The target is large ribosomal subunit protein uL22 from Katanobacteria: MNEATVLGKYIRISPTKLGRSADLIRGIKVTEAKRRLEFAGNKSAEILLKRVNDGVSNAKNKGLKEENLLVKEVLIGPGPSAKRIRAGAQGRAKRILKKTSQLFIRLEELT

The starting nanobody, numbered sequentially along its chain, is: QVQLQESGGGLVQPGGSLRLSCAASGTNVGRNAMGWYRQAPGKERELVASIIPSGNTYYAESVEGRFTISRDNVKNTLYLQMNSLKPEDTAMYYCRDYRRDSWGQGTQVTVSS

Every structure and binding outcome here comes from computation, not measurement.

The first candidate changes the binder's Ile52 to Val in CDR2, and is predicted to bind much more weakly. Ile52 rests against the target's Leu75 and Phe104, on the face of a sheet. Valine is only one carbon smaller, yet the complex can no longer be modelled reliably, which suggests that this hydrophobic patch needs isoleucine's reach.

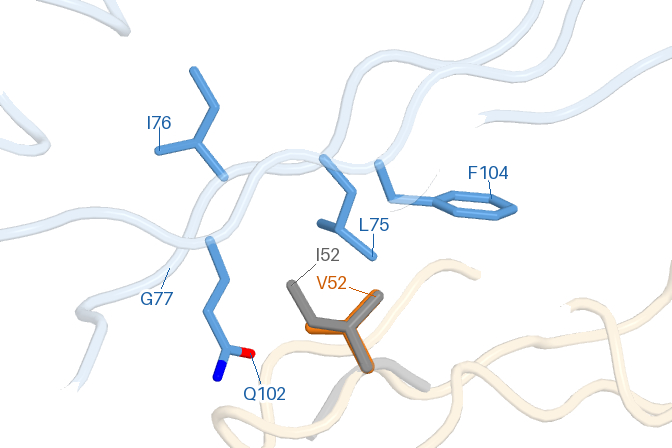
Ile52 to Val, overlaid on the earlier pose near Leu75 and Phe104, with the old side chain gray, the new one orange and target residues blue. In every panel, a dashed line is a polar contact in that particular model; the text follows the consensus of the predictions, so the two can differ.

Thr57 to Trp, also in CDR2, gives a poorer predicted binder. The threonine only grazes the target's Leu75, and with tryptophan the docking becomes uncertain. The indole may be hard to accommodate, though so slight a contact explains little.

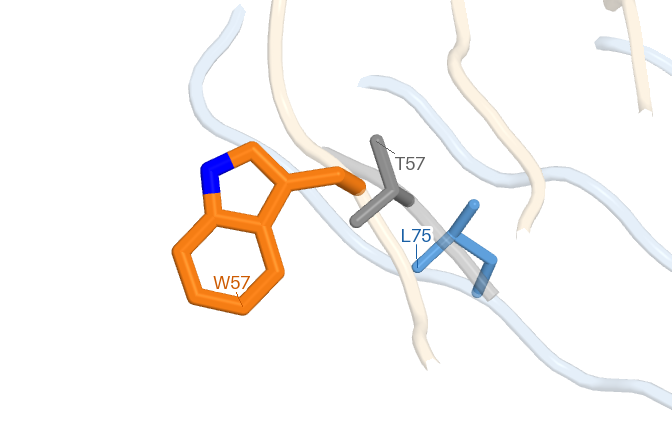
Thr57 to Trp beside the target's Leu75.

In CDR1, Asn32 to Tyr makes predicted binding far weaker. Asn32 merely brushes the target's Leu7 and Lys9, but no dependable complex emerges without it. Perhaps the ring disturbs the shape of the loop.

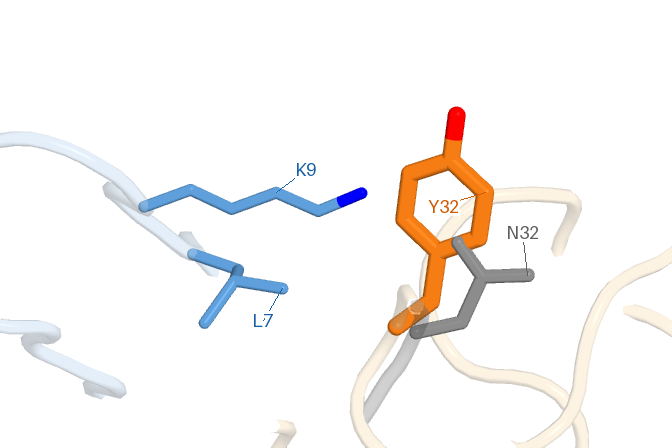
Asn32 to Tyr, overlaid on the earlier pose near the target's Leu7 and Lys9.

Asn56 to Gly in CDR2 leaves predicted binding about the same, so the starting design remains the incumbent. A hydrogen bond to the backbone of the target's Ile76 disappears. Nearby, however, the binder's Ser54 gains hydrogen bonds to the target's Gln102 and Pro78 backbone, which may compensate.

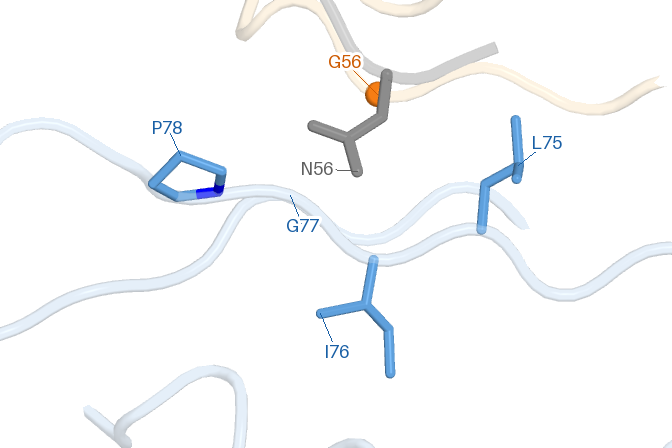
Asn56 to Gly beside the target's Leu75 through Pro78.

With Ser54 to Asp, the nanobody is a far poorer predicted binder. This CDR2 serine lies against the target's Gly77 and Pro78 while its backbone hydrogen-bonds to Gln102. Aspartate leaves the model without a trustworthy arrangement, plausibly because a larger, charged group fits badly so close to the target's main chain.

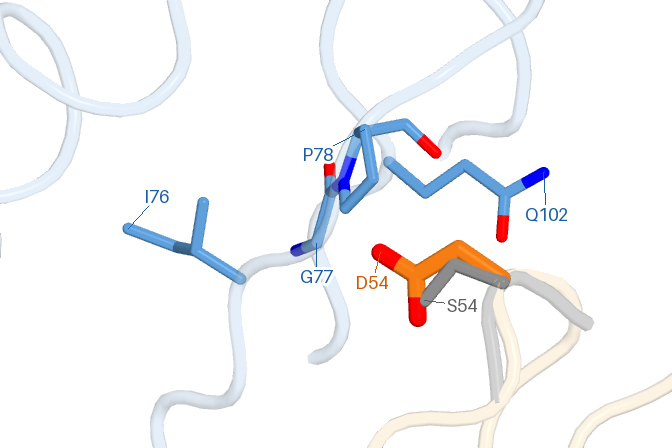
Ser54 to Asp, overlaid on the earlier pose near the target's Gly77, Pro78 and Gln102.

The next candidate, Arg31 to Asp in CDR1, is predicted to bind more tightly and becomes the incumbent. Both residues hydrogen-bond to the target's Lys9 through their own backbone, and CDR2 now makes added contact with the target's Gly77 and Gln102. Exchanging positive charge for negative near a lysine probably helps, although no salt bridge appears.

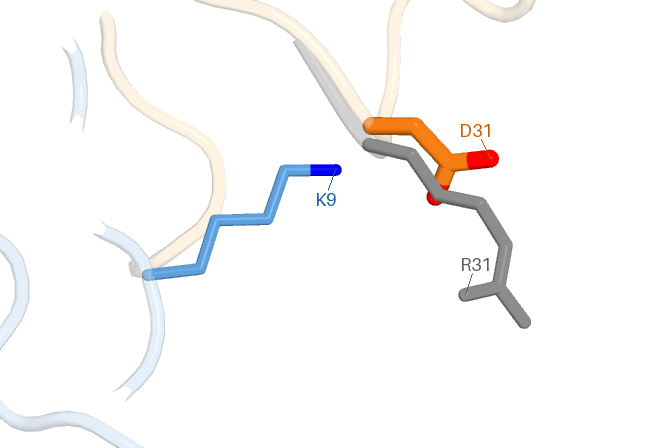
Arg31 to Asp beside the target's Lys9.

Taking that position further, Asp31 to Tyr yields a poorer predicted binder. The backbone bond to the target's Lys9 survives again, so it cannot account for the difference. A preference for negative charge would fit all the residues tried here, and Asp31 stays.

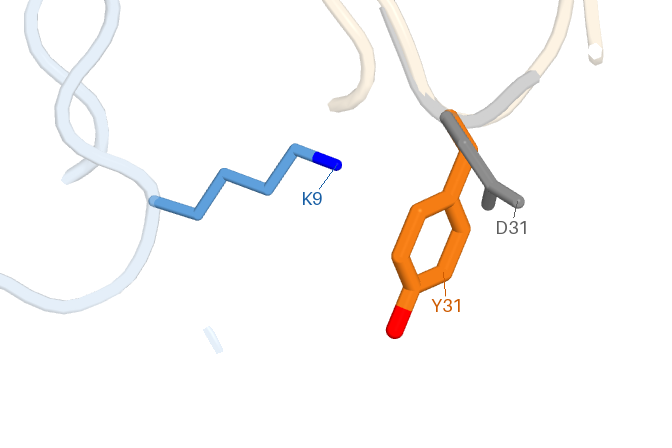
Asp31 to Tyr beside the target's Lys9.

In CDR3, Tyr98 to Phe is predicted to bind much more weakly. The tyrosine lies across the target's Thr5, Phe104 and Arg106. Removing just its hydroxyl leaves the docking unresolved, a result the contacts do not explain, since no hydrogen bond was seen from that group.

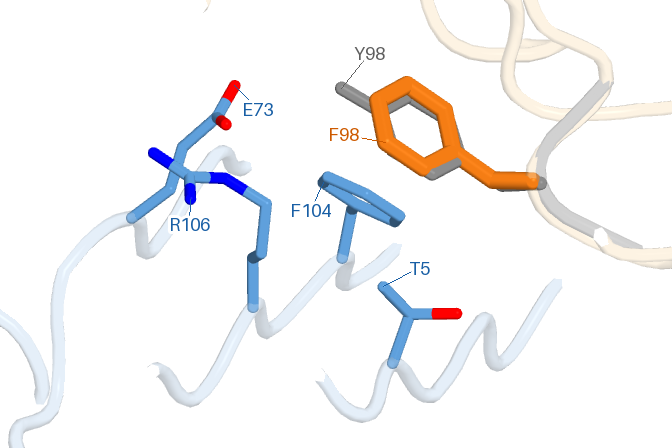
Tyr98 to Phe, overlaid on the earlier pose near the target's Thr5, Phe104 and Arg106.

Asn56 to Ser produces a better predicted binder, which takes over as the incumbent. Serine keeps the hydrogen bond to the backbone of the target's Ile76 with less surrounding contact, and the framework's Leu47 now meets the target's Arg106. Since glycine brought no gain, the advantage may lie in being compact while still making that bond.

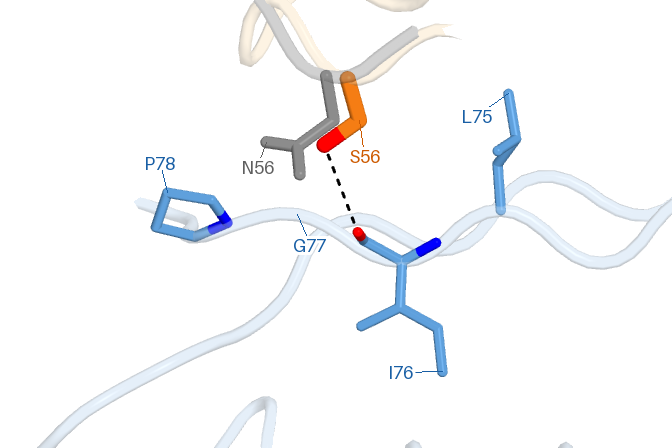
Asn56 to Ser beside the target's Leu75 through Pro78.

The following candidate combines Ser50 to Thr and Gly55 to Lys in CDR2 with Tyr98 to Phe, and is predicted to bind more tightly. All three are carried forward. Thr50 retains serine's hydrogen bond to the target's Glu73 and, with its extra methyl, also reaches Leu75 and Phe104, while the binder's Tyr58 leaves Leu75. Lys55 makes no lasting contact, and Phe98 covers the same residues as tyrosine did. The fuller packing at position 50 is an appealing explanation, but no single substitution can be credited. Evidently the effect of Phe98 depends on the rest of the binder.

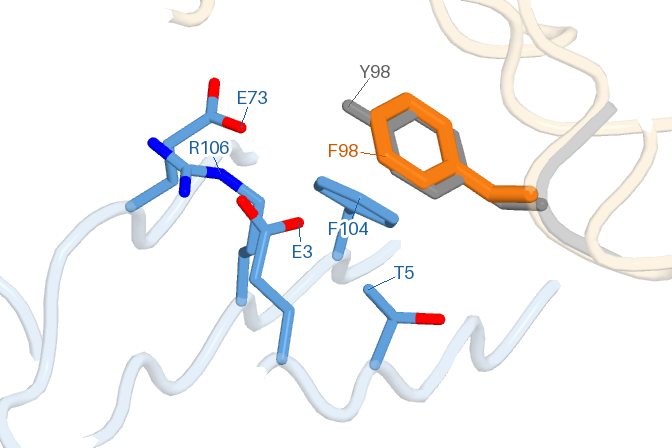
Tyr98 to Phe among the target's Thr5, Phe104 and Arg106.

Predicted binding is weaker when Ala33 to Pro in CDR1, Tyr58 to Val and Phe98 to Met are made together. Pro33 still touches the target's Phe104, and Val58 keeps contact with Glu73 while adding Leu75. Met98 stays against Phe104 and forms a backbone hydrogen bond to Thr5, but loses the ring's packing with Thr5 and Arg106. That loss may matter, though the other substitutions could equally be responsible.

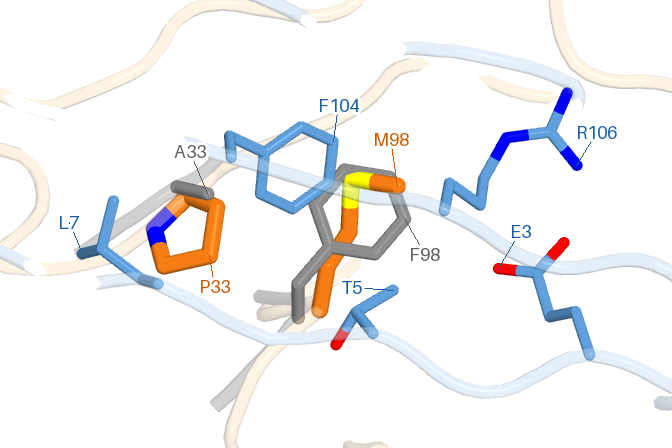
Phe98 to Met and Ala33 to Pro near the target's Thr5, Leu7, Phe104 and Arg106.

Combining Thr50 to Ser, Ser56 to Asn and, in CDR3, Arg100 to Tyr gives a far poorer predicted binder, with no credible placement on the target. Arg100 had no persistent contact to lose. The reversions remove the methyl beside the target's Leu75 and Phe104, restore the larger residue beside Ile76, and return Phe98 to the company in which it fared badly. This hints that Phe98 relies on Thr50 or Ser56, although Tyr100 clouds the comparison.

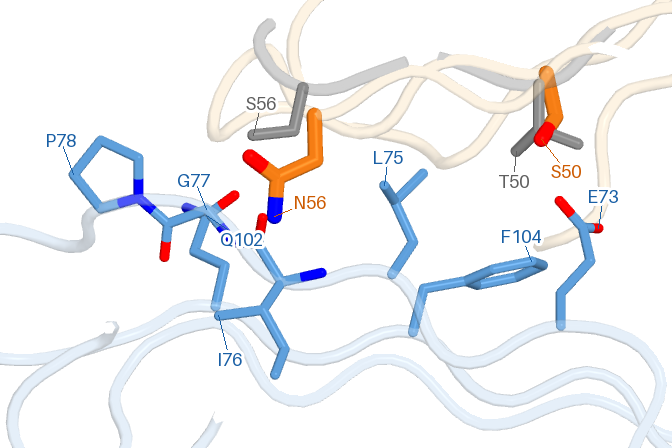
Ser56 to Asn and Thr50 to Ser, overlaid on the earlier pose near the target's Glu73, Leu75, Ile76 and Phe104.

Ile52 to Glu, made alone, is predicted to bind far more weakly. In the incumbent, Ile52 nestles among the target's Leu7, Leu75 and Phe104. A carboxylate there would probably shed water without finding a polar partner, and the model settles on no convincing complex.

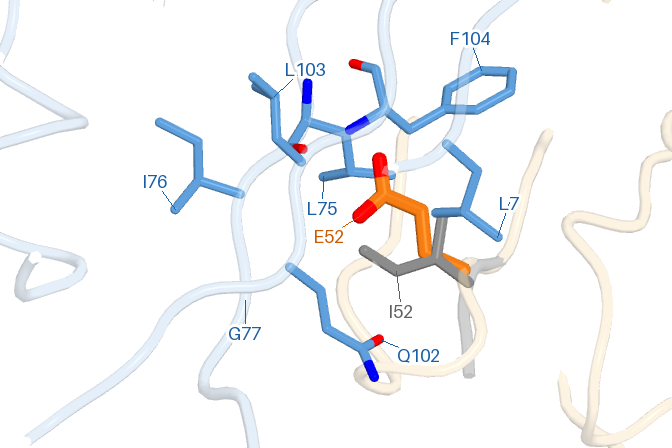
Ile52 to Glu, overlaid on the earlier pose near the target's Leu7, Leu75 and Phe104.

A candidate carrying Ile52 to Tyr, Ser54 to Val and Phe98 to Met is a much poorer predicted binder. Its docking is uncertain, so new contacts cannot be read. It alters the binder's packing against the target's Leu75, Pro78 and Phe104 at once. Tyrosine and valine may crowd their sites, but their effects cannot be separated from each other or from methionine's.

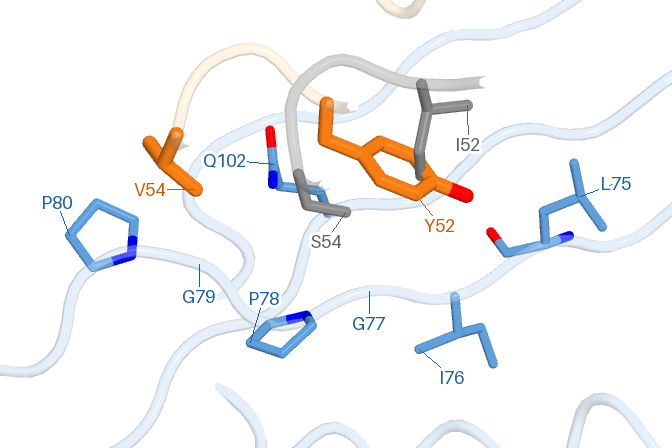
Ile52 to Tyr and Ser54 to Val beside the target's Leu75 through Pro80 and Gln102.

After Ser54 to Arg, predicted binding is much weaker. Arginine touches the target's Pro78 and Gly79 but gives up Gly77 and the backbone bond to Gln102. The binder's Pro53 takes over that bond and loses the target's Leu7, as though the loop shifts to make room.

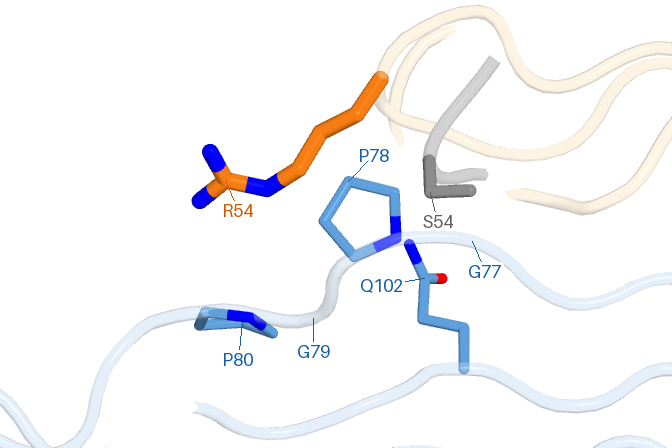
Ser54 to Arg beside the target's Gly77 through Pro80 and Gln102.

Ser54 to Gln is likewise predicted to bind far more weakly. Of serine's partners on the target, glutamine keeps only Pro78, and the binder also loses packing against Met1, Glu3 and Leu7. Acidic, basic and neutral replacements all fare badly, so size is a likelier problem than charge.

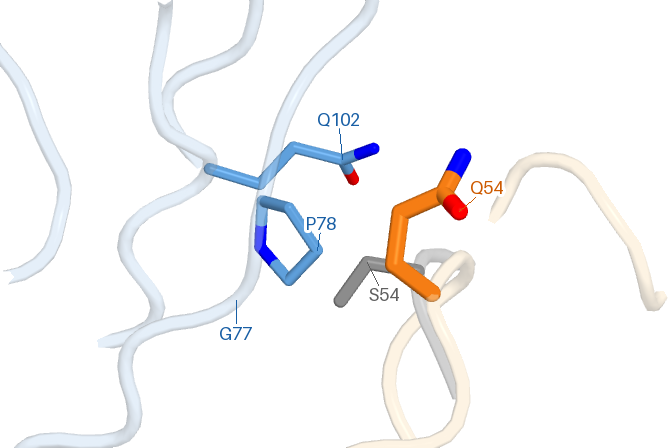
Ser54 to Gln beside the target's Gly77, Pro78 and Gln102.

The best design overall carries Arg31 to Asp, Ser50 to Thr, Gly55 to Lys, Asn56 to Ser and Tyr98 to Phe. It has a confidently modelled interface and is predicted to bind far more tightly than the starting nanobody. Its sequence is: QVQLQESGGGLVQPGGSLRLSCAASGTNVGDNAMGWYRQAPGKERELVATIIPSKSTYYAESVEGRFTISRDNVKNTLYLQMNSLKPEDTAMYYCRDFRRDSWGQGTQVTVSS

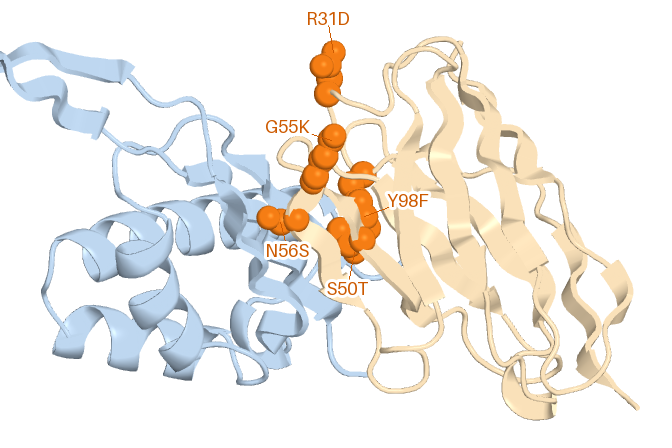
The final complex, with the target pale blue, the binder pale orange and side chains that differ from the start as orange spheres.

For this target, the predictions favor a closely fitted CDR2 over the hydrophobic patch of Leu7, Leu75 and Phe104. The binder's position 52 suits isoleucine, with Thr50 alongside adding packing and a hydrogen bond to the target's Glu73. Position 54 suits a small serine against the target's Gly77, Pro78 and Gln102, and position 56 a compact donor to the Ile76 backbone. Aspartate is preferred at 31, near the target's Lys9. An aromatic ring at 98 spans the target's Thr5, Phe104 and Arg106, with phenylalanine succeeding only alongside Thr50, Lys55 and Ser56.

The binder's Arg96 and Asp101 form modelled salt bridges to the target's Glu3 and Lys62 respectively, and its Tyr37 hydrogen-bonds to Glu3, though none of these positions was varied. The predictions argue against shortening or charging residue 52, enlarging residue 54, and putting bulky aromatics at 31, 32 or 57.